The target is an AraC-type DNA-binding domain-containing protein from Bacillales, possibly a single domain of it: MDYFERIQDSIEFIEKNLQGEVKITEISSKSCFSAFHFQRIFQAITGFSVQEYIRSRRLSEAAVLLKETRKNILEIALFFQYGSQEAFTRAFVNHFGLTPANYRRGGTIIKQQKKLTFWITKIR

The starting binder is a nanobody, numbered sequentially rather than by an antibody scheme: QVQLVESGGGLVQAGGSLRLSCAASGSISSSNPMGWYRQAPGKQRELVAAIISNGAAGYADSVKGRFTLSRDNAKNTVYLQMNSLKPEDTAVYYCNVGMRGDYWGQGTQVTVSS

This is the structural model for those sequences.
């Protein structure tokens, strides 16, 4: 059983769908695991629950958009499935310690969650 | 491929109502955000409203309380109910999927006369 390959496949699916709804049943159906077993393996390998990984990645990509675009904050919030600017701001503050507006204006450095990659080589 | 068809624009007097529709076809999931932007002459395109996968909708401050966005997932269609229209709502209204620059409809003109 190649658990790392299955988890990497699920990460690729998550990354393609960060701005959309990501259903655990869709991810687990691509593996030979139940949804419950899949989540346990995912957490064991990555250190995140599936939802924690998605949240961290969305907020990190939102931080990129805050610096690289002039999109308003509501637009960025909706792009990543937050139903309001207020909900997005709370999540952003909880995760990074400052508001989206302050992050955009300032030079504060944040620790972004990058896409996880577990493959060493394809030869192995 | 995504195709977007806007409809429902027109000329209306201030205080009136219009209902815009945007039918999406192609490889579109109801999980993608869908919404409306508008562009008035001499102004930049701005977000009006968007609806996310769980059905929650966000609105620009200028339209909050007057406009209502809804989605019919079975038809891959969003509707923008515009009430209490004002002359400053005059613009070309564009439907968008995924809130991306490459998935726009052709636009529908809304003109609100005083």
């Amino acid at each position: 059983m190649d658990y790392f390959e299955r988890i990497q496949d699920s990460i690729e699916f998550i990354e393609k769908n960060l701005q959309g709804e990501v259903k655990i049943t869709e991810i687990s159906s691509k593996s030979c695991f139940s949804a419950f077993h899949f989540q346990r393996i995912f957490q064991a390998i990555t250190g995140f629950s599936v939802q924690e990984y998605i949240r961290s990645r969305r907020l990190s990509e939102a931080a990129v958009l805050l610096k690289e675009t002039r999109k308003n904050i509501l637009e960025i919030a909706l792009f990543f499935q937050y139903g309001s600017q207020e909900a997005f701001t709370r999540a952003f503050v909880n995760h990074f310690g400052l508001t989206p507006a302050n992050y955009r204006r300032g030079g504060t450095i944040i620790k972004q969650q990058k896409k996880l990659t577990f493959w060493i080589t394809k030869i192995r | 491929q995504v195709q977007l068809v806007e409809s429902g624009g027109g000329l209306v007097q201030a205080g009136g109502s219009l209902r815009l529709s945007c039918a999406a076809s192609g490889s579109i999931s109801s999980s993608n955000p869908m919404g409306w932007y508008r562009q008035a002459p001499g102004k930049q395109r701005e977000l009006v409203a968007a609806i996310i996968s769980n059905g929650a909708a966000g609105y620009a401050d200028s339209v909050k309380g007057r406009f209502t966005l809804s989605r019919d997932n079975a038809k891959n269609t969003v509707y923008l109910q515009m009430n209490s229209l004002k002359p400053e709502d005059t613009a070309v209204y564009y439907c968008n999927v995924g809130m991306r620059g490459d998935y726009w409809g052709q636009g529908t003109q809304v003109t609100v006369s005083s």

The site spans a target helix bearing Leu74, Glu75, Leu78 and Phe79, the following loop at Gln81 to Gly83, and a neighbouring loop at Gln19 to Glu21. The binder's framework meets the helix through Tyr37, which hydrogen-bonds to Glu75, and Leu47, which rests against Leu74 and Glu75. Its three variable loops, CDR1 to CDR3, supply the other contacts.

Every structure and outcome here is computed, and none is measured. In each round, substitutions are made in the running best and carried forward only if they improve on it.

## Round 1

In CDR2, Ala56 to Ser is paired with Tyr59 to Trp. The old residues only graze the target's Gly83 and Leu74, respectively. Does this variant at least match the running best?

Prediction: No, it falls short. Both new side chains remain just as peripheral, so the contacts do not explain the decline.

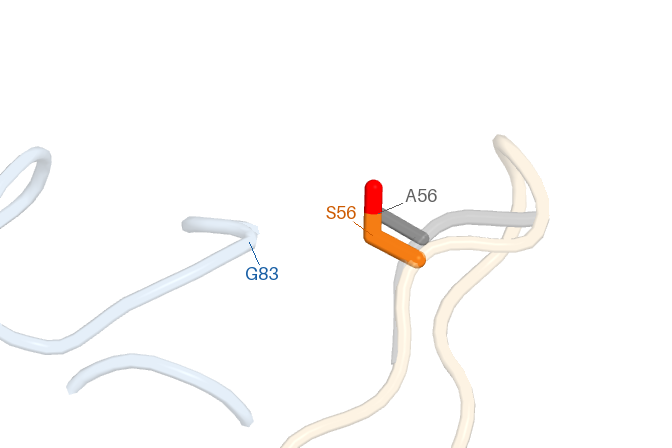
Ala56 to Ser beside the target's Gly83, with the old side chain gray, the new one orange and target residues blue. Each close-up shows one of several predicted models, with close polar atoms joined by dashes; the text follows the consensus of the predictions, so the two can differ.

## Round 2

Ser31 to Lys in CDR1 comes with Ala57 to Leu in CDR2. Ser31 lies against the target's Glu21 and hydrogen-bonds through its backbone to Gln81, while Ala57 brushes Gly83. Should this pair be avoided?

Prediction: Yes, expected binding drops sharply. The variant finds no reliable binding position. Either larger side chain may crowd the interface, despite the prospect of lysine pairing with Glu21.

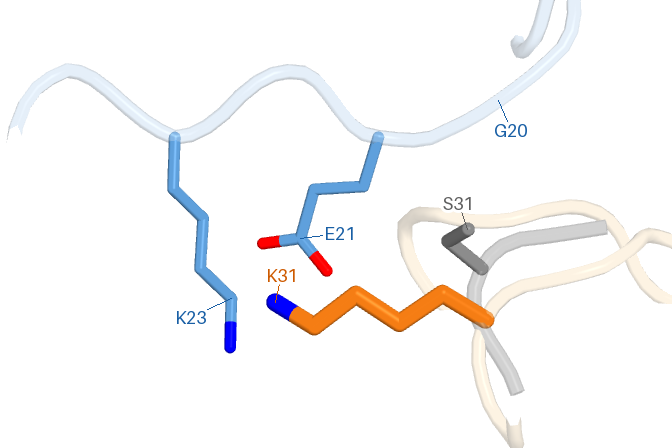
Ser31 to Lys near the target's Gly20, Glu21 and Lys23, with the variant laid onto the earlier pose.

## Round 3

The substitution is Pro33 to Ala in CDR1, where proline lightly touches the target's Gln19, Leu78, Phe79 and Gln81. Is the variant a stronger or a weaker candidate?

Prediction: Much weaker, it seems. Its placement on the target becomes uncertain. Proline restricts the backbone, so it probably matters more for shaping CDR1 than its faint contacts suggest.

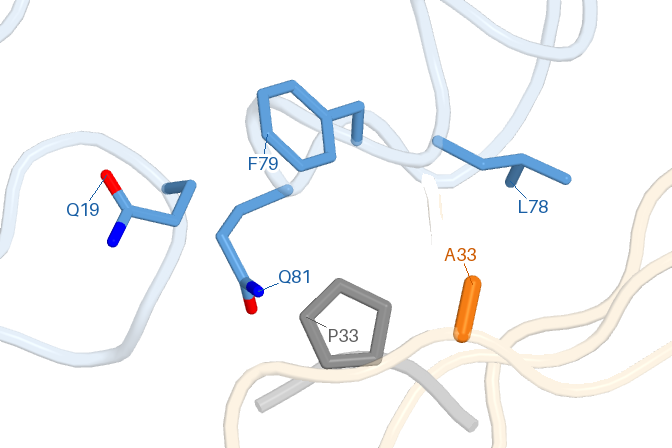
Pro33 to Ala among the target's Gln19, Leu78, Phe79 and Gln81.

## Round 4

Asn32 to Tyr changes a CDR1 residue with no consistent target contact. Is the variant at least as good as the running best?

Prediction: Yes, and it surpasses it. Tyr32 lies against the target's Gln19 and Gly20 and hydrogen-bonds to Asn17. Engaging this loop probably accounts for the gain, and Tyr32 is carried forward.

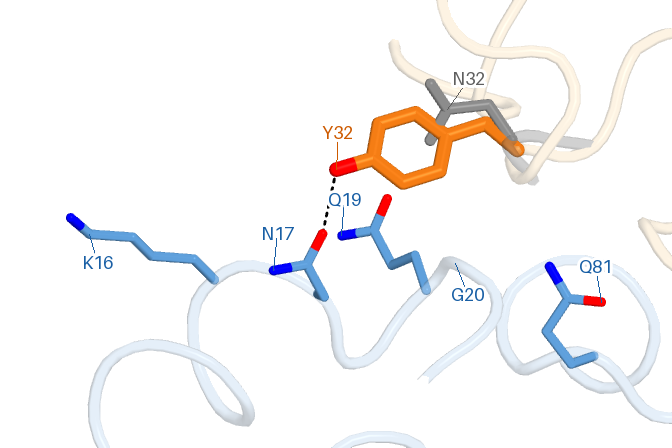
Asn32 to Tyr beside the target's Asn17, Gln19 and Gly20.

## Round 5

Ala50 to Tyr alters a CDR2 residue that sits against the target's Leu78. Is this a substitution to avoid?

Prediction: Yes, modelled binding falls steeply. No dependable pose emerges. A methyl group already reaches Leu78, so there is probably no room for an aromatic ring.

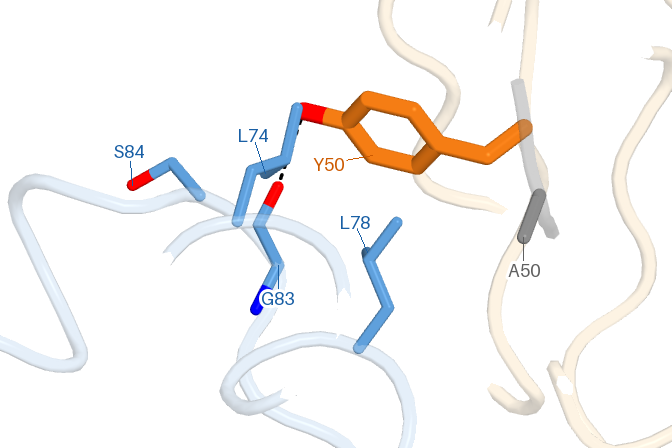
Ala50 to Tyr near the target's Leu74, Leu78 and Gly83.

## Round 6

Ile52 to Leu in CDR2 joins Met99 to Leu in CDR3. Ile52 contacts the target's Leu78 and Gln81 to Gly83, and Met99 covers Glu75, Leu78 and Phe79. Does the pair make a stronger or a weaker candidate?

Prediction: Far weaker, it seems. Leu52 keeps only Gln81, Leu99 loses Glu75, and the binder's Ser53 loses its hydrogen bonds to Gln81. All these side chains are hydrophobic, so shape is the likely problem, though neither substitution can be singled out.

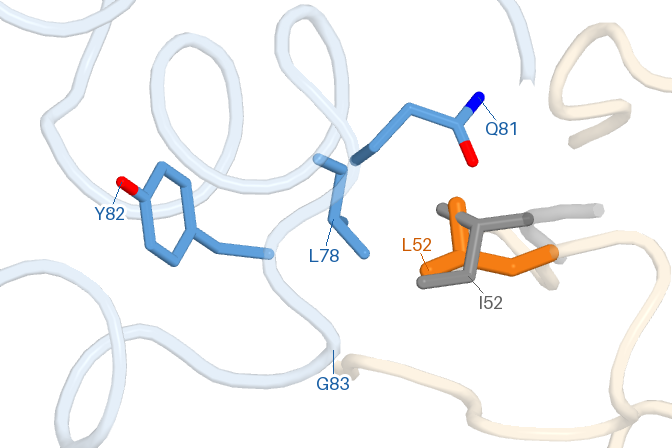
Ile52 to Leu beside the target's Leu78, Gln81, Tyr82 and Gly83.

## Round 7

Tyr32 to Thr replaces the ring that meets the target's Asn17, Gln19 and Gly20. Does the variant hold its own against the running best?

Prediction: No, it falls far short. Thr32 makes no lasting target contact. Its short, branched side chain is probably unable to reach the loop.

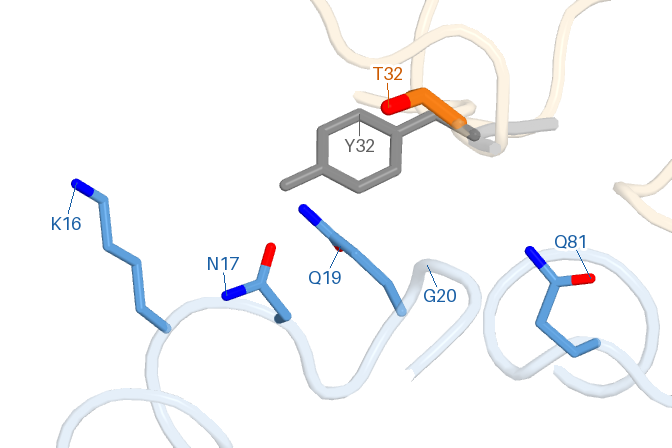
Tyr32 to Thr opposite the target's Asn17, Gln19 and Gly20.

## Round 8

Gly98 to Ile adds a side chain in CDR3, where glycine skims the target's Gln19 and Phe79. Should it be avoided?

Prediction: Not necessarily; it is about neutral. Ile98 settles against Phe79. The binder's Pro33 gains the target's Leu78, while Met99 trades Leu78 for Lys71, so gains and losses may cancel. Gly98 stays.

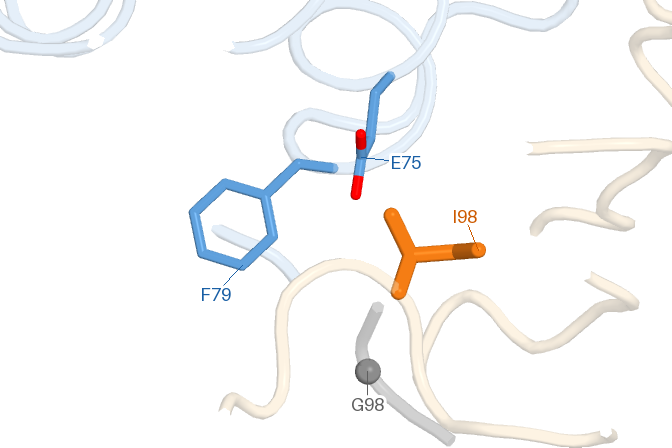
Gly98 to Ile near the target's Glu75 and Phe79, with the old binder laid onto the new pose.

## Round 9

Gly98 to Leu and Arg100 to Pro both change CDR3 residues that only brush the target's Gln19 and Phe79. Is the result a stronger or a weaker candidate?

Prediction: Stronger, it seems. Leu98 covers Leu78 and Phe79, and Pro100 meets Gln19, while the binder's Met99 gives up its packing on the helix. Leucine suits that hydrophobic patch and proline may steady the loop, but their shares are unknown. Both are carried forward.

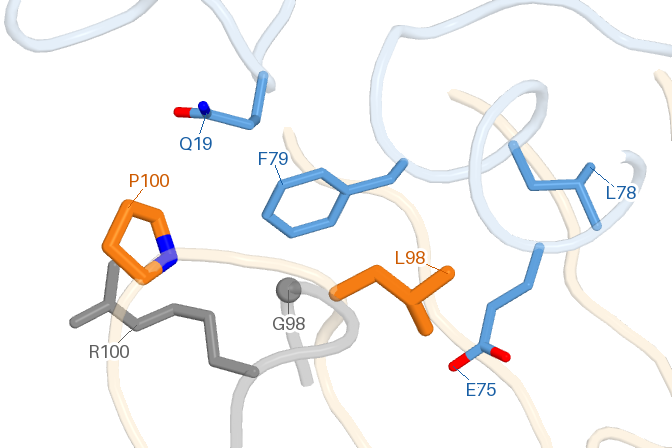
Gly98 to Leu and Arg100 to Pro with the target's Gln19, Leu78 and Phe79.

## Round 10

Tyr32 to Phe accompanies Pro100 to Phe. Tyr32 hydrogen-bonds to the target's Asn17 and lies on Gln19 and Gly20, while Pro100 touches Gln19. Does the variant reach the level of the running best?

Prediction: No, it falls below it. Phe32 keeps the packing but loses the hydrogen bond, and Phe100 contacts Gln19 and Phe80. The missing hydroxyl or a looser CDR3 could be responsible.

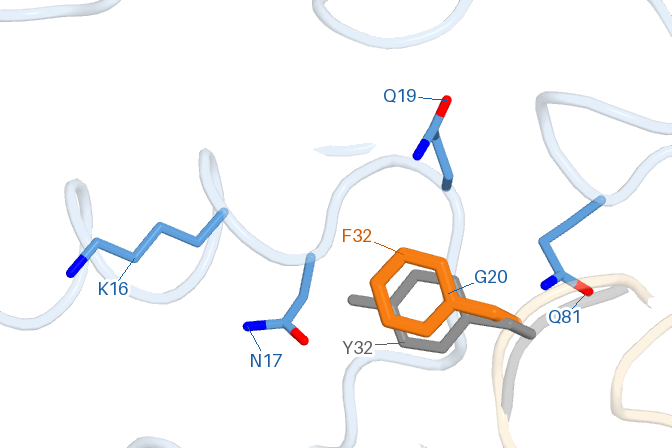
Tyr32 to Phe beside the target's Asn17, Gln19 and Gly20.

## Round 11

Gly58 to Leu in CDR2 is combined with Pro100 to Leu. Gly58 grazes the target's Leu74, Leu78 and Gly83, and Pro100 rests on Gln19. Should this combination be avoided?

Prediction: Yes, computed binding drops heavily. The variant has no well-defined pose. Leucine may not fit where glycine approaches the target, though losing the proline could also be the cause.

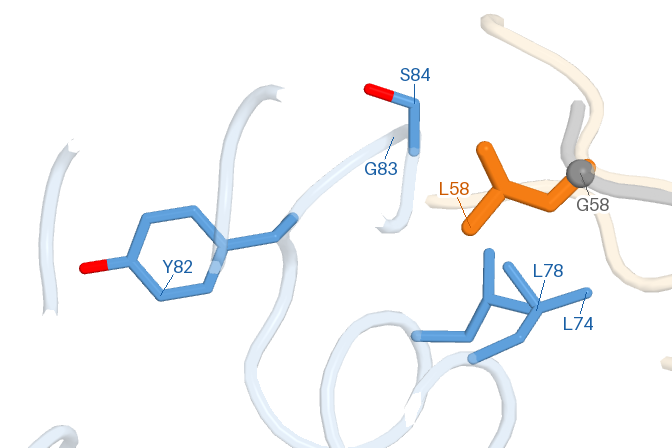
Gly58 to Leu near the target's Leu74, Leu78 and Gly83, with the variant laid onto the earlier pose.

## Round 12

Ile28 to Leu in CDR1 comes with Met99 to Pro. Ile28 has no regular target contact, and Met99 now only skims the target's Phe79. Is this a stronger or a weaker candidate?

Prediction: Stronger, it seems. Pro99 fits against Gln19 and Phe79, and Pro100 shifts from Gln19 to Phe79, although the binder's Ile52 and Leu98 lose their packing on Leu78. Adjacent prolines may hold CDR3 in a shape that suits the site. Leu28 makes no steady contact, but an indirect contribution is possible. Both substitutions are carried forward.

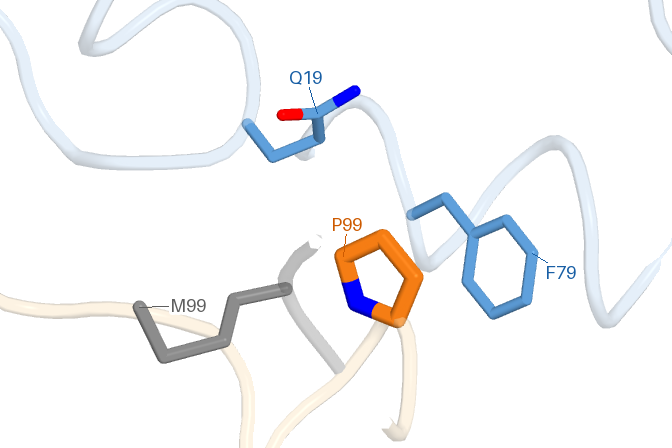
Met99 to Pro against the target's Gln19 and Phe79.

## Round 13

Ser53 to Asp in CDR2 is paired with Pro99 to Phe. Ser53 touches the target's Glu21 and hydrogen-bonds to Gln81 through side chain and backbone, while Pro99 meets Gln19 and Phe79. Is the variant at least the equal of the running best?

Prediction: No, it falls far behind. Asp53 gains a hydrogen bond to Glu21's backbone, but loses the side-chain bond to Gln81 and puts negative charge near Glu21's own. Phe99 leaves Gln19 and spreads over Leu65, Lys71, Glu75, Ile76 and Phe79. In CDR1, Ser31 loses its bond to Gln81. Repulsion, a reshaped CDR3 or both may outweigh the added packing.

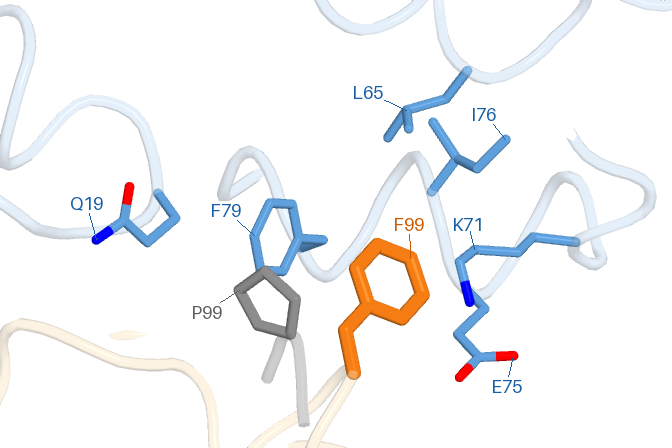
Pro99 to Phe among the target's Leu65, Lys71, Glu75, Ile76 and Phe79.

## Round 14

Tyr32 to Leu joins Tyr59 to His. Tyr32 still lies on the target's Gln19 and Gly20, but now hydrogen-bonds to the backbone of Lys16. Tyr59 brushes Leu74. Is this a pair to avoid?

Prediction: Not necessarily; it is roughly neutral. Leu32 keeps only Gln19, His59 stays marginal, and the binder's Leu98 regains Leu78. Contact with Gln19 may be enough at position 32 in this setting. Both tyrosines stay.

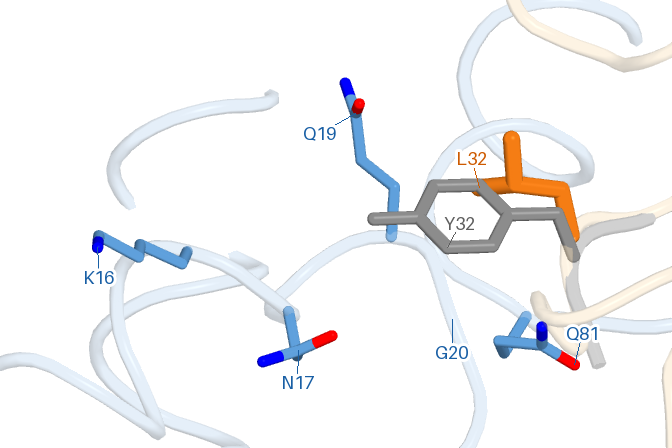
Tyr32 to Leu beside the target's Lys16, Gln19 and Gly20.

## Round 15

Ser31 to Thr and Ser53 to Gly replace serines that each touch the target's Glu21 and hydrogen-bond to Gln81. Is the variant a stronger or a weaker candidate?

Prediction: Weaker, it seems. Thr31 keeps its contacts and adds a backbone hydrogen bond with Glu21, while Gly53 retains only the backbone bond to Gln81. The missing Ser53 side chain is the likelier cause, though it is not tested alone.

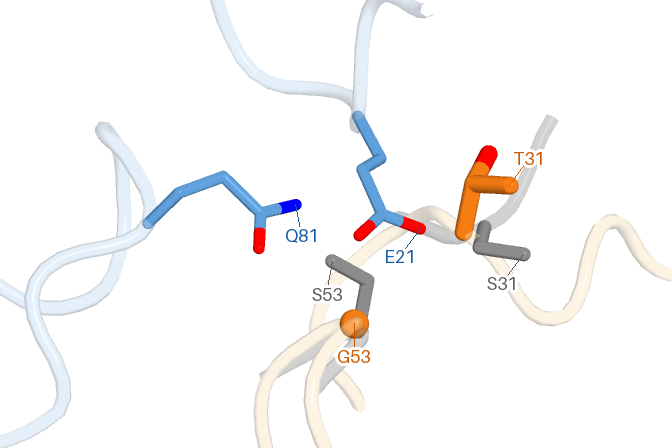
Ser31 to Thr and Ser53 to Gly with the target's Glu21 and Gln81.

## Round 16

Tyr32 to Gly comes with Pro99 to Ala. Tyr32 contacts the target's Lys16, Gln19 and Gly20, and Pro99 contacts Gln19 and Phe79. Does this variant keep up with the running best?

Prediction: No, it falls well short. Both new residues only graze the target, and the binder's Leu98 loses Phe79. The small, more flexible replacements probably loosen the fit around Gln19 and Phe79.

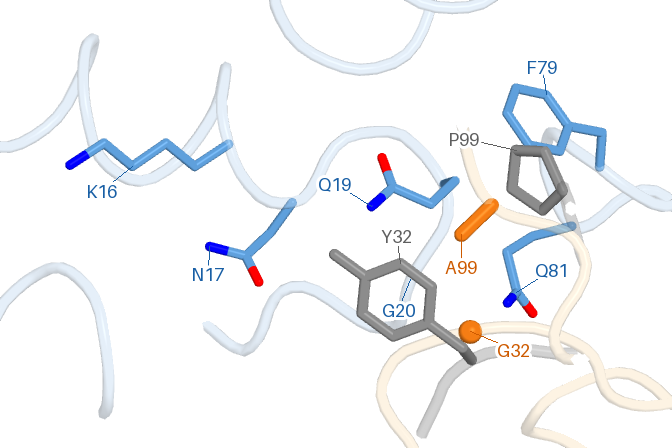
Tyr32 to Gly and Pro99 to Ala around the target's Gln19, Gly20 and Phe79.

## Round 17

Tyr32 to Asn restores the starting residue, removing the ring that meets the target's Lys16, Gln19 and Gly20. Should this reversal be avoided?

Prediction: Not necessarily; it makes little difference. Asn32 now lies against Gln19 and hydrogen-bonds to the backbone of Gly20, while the binder's Ser31 gains a bond to the backbone of Glu21. The substitutions made since round 4 may let asparagine engage a loop it originally missed. Tyr32 stays.

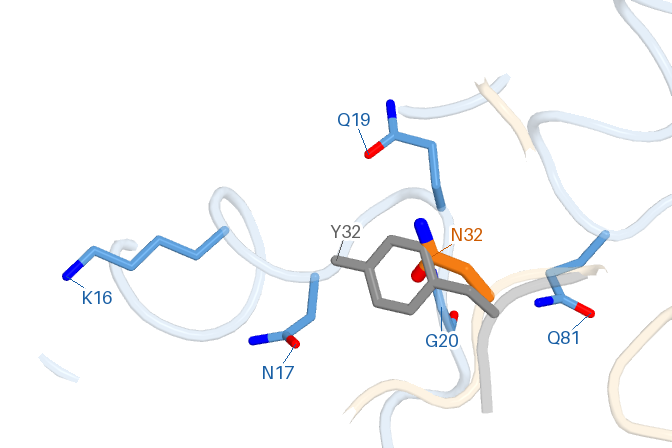
Tyr32 to Asn beside the target's Lys16, Gln19 and Gly20.

## Round 18

Tyr32 to Asn is now combined with Pro99 to Leu. Both old residues touch the target's Gln19, with Tyr32 also reaching Lys16 and Gly20, and Pro99 reaching Phe79. Is this a stronger or a weaker candidate?

Prediction: Much weaker, it seems. Asn32 merely skims Gly20 and Gln81, and Leu99 only brushes Phe79. Since Asn32 alone is neutral, suspicion falls on Leu99, and asparagine's contacts may depend on Pro99.

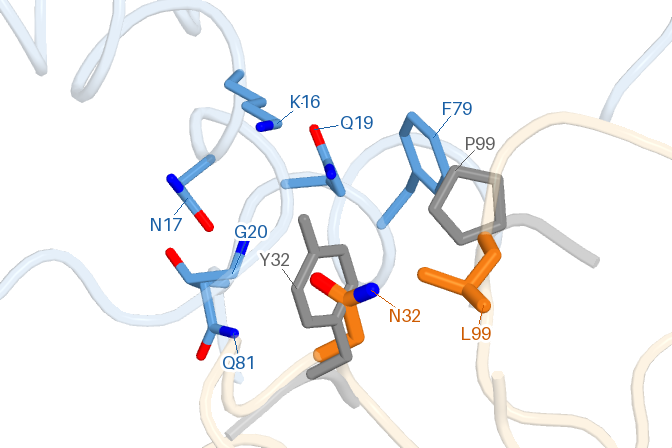
Tyr32 to Asn and Pro99 to Leu around the target's Gln19, Gly20, Phe79 and Gln81.

## Round 19

Pro99 to Leu is made alone, replacing the ring that lies against the target's Gln19 and Phe79. Is the variant at least as good as the running best?

Prediction: No, it falls far short. Leu99 loses Gln19 and hardly reaches Phe79, and the return of the binder's Ile52 and Leu98 to Leu78 does not compensate. This isolates the importance of Pro99, which probably offers a compact shape and fixed backbone that hydrophobicity alone cannot replace.

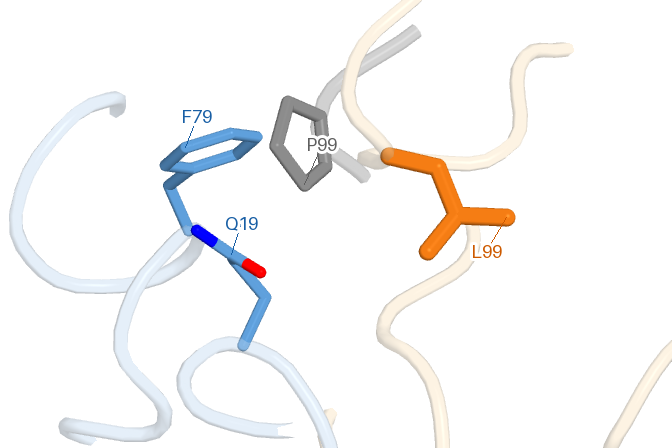
Pro99 to Leu beside the target's Gln19 and Phe79.

## What the target wants

The best design comes from round 12 and carries Ile28 to Leu, Asn32 to Tyr, Gly98 to Leu, Met99 to Pro and Arg100 to Pro. It is predicted to bind far better than the start, with a confidently modelled interface: QVQLVESGGGLVQAGGSLRLSCAASGSLSSSYPMGWYRQAPGKQRELVAAIISNGAAGYADSVKGRFTLSRDNAKNTVYLQMNSLKPEDTAVYYCNVLPPGDYWGQGTQVTVSS

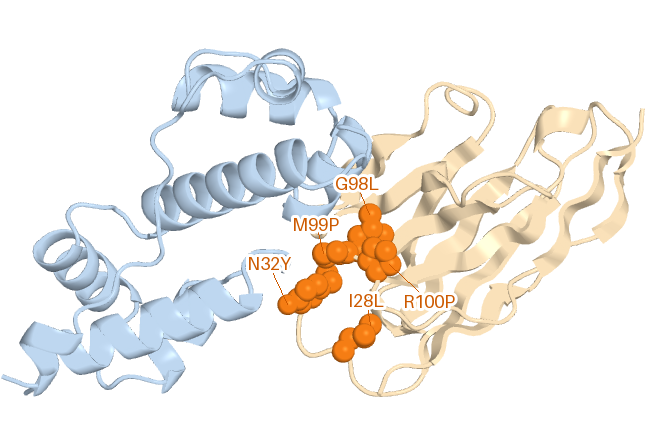
The final complex, with the target pale blue, the binder pale orange and side chains that differ from the start as orange spheres.

The predictions favor a compact, hydrophobic CDR3 of Leu98, Pro99 and Pro100 around the target's Phe79, with Pro99 also meeting Gln19. Binder position 32 needs a side chain that engages the loop at Gln19 and Gly20. Tyrosine does so, and asparagine, or leucine in a variant that also has His59, performs similarly once the CDR3 prolines are present.

At the target's Glu21 and Gln81, the predictions favor small, uncharged, polar residues such as the binder's Ser31 and Ser53. They also favor keeping Pro33 against Gln81, Ala50 against Leu78 and, less certainly, Ile52 along Gln81 to Gly83. Framework residues Tyr37 and Leu47 retain their contacts with Leu74 and Glu75, but are never varied.

The clearest things to avoid are an aromatic ring at binder position 50, threonine at 32, and loss of the proline at 33 or 99. Paired substitutions also caution against bulk at 31, 57 or 58 and negative charge at 53. Throughout, the predictions favor a close fit to both the helix and the neighbouring loops over simply adding hydrophobic bulk.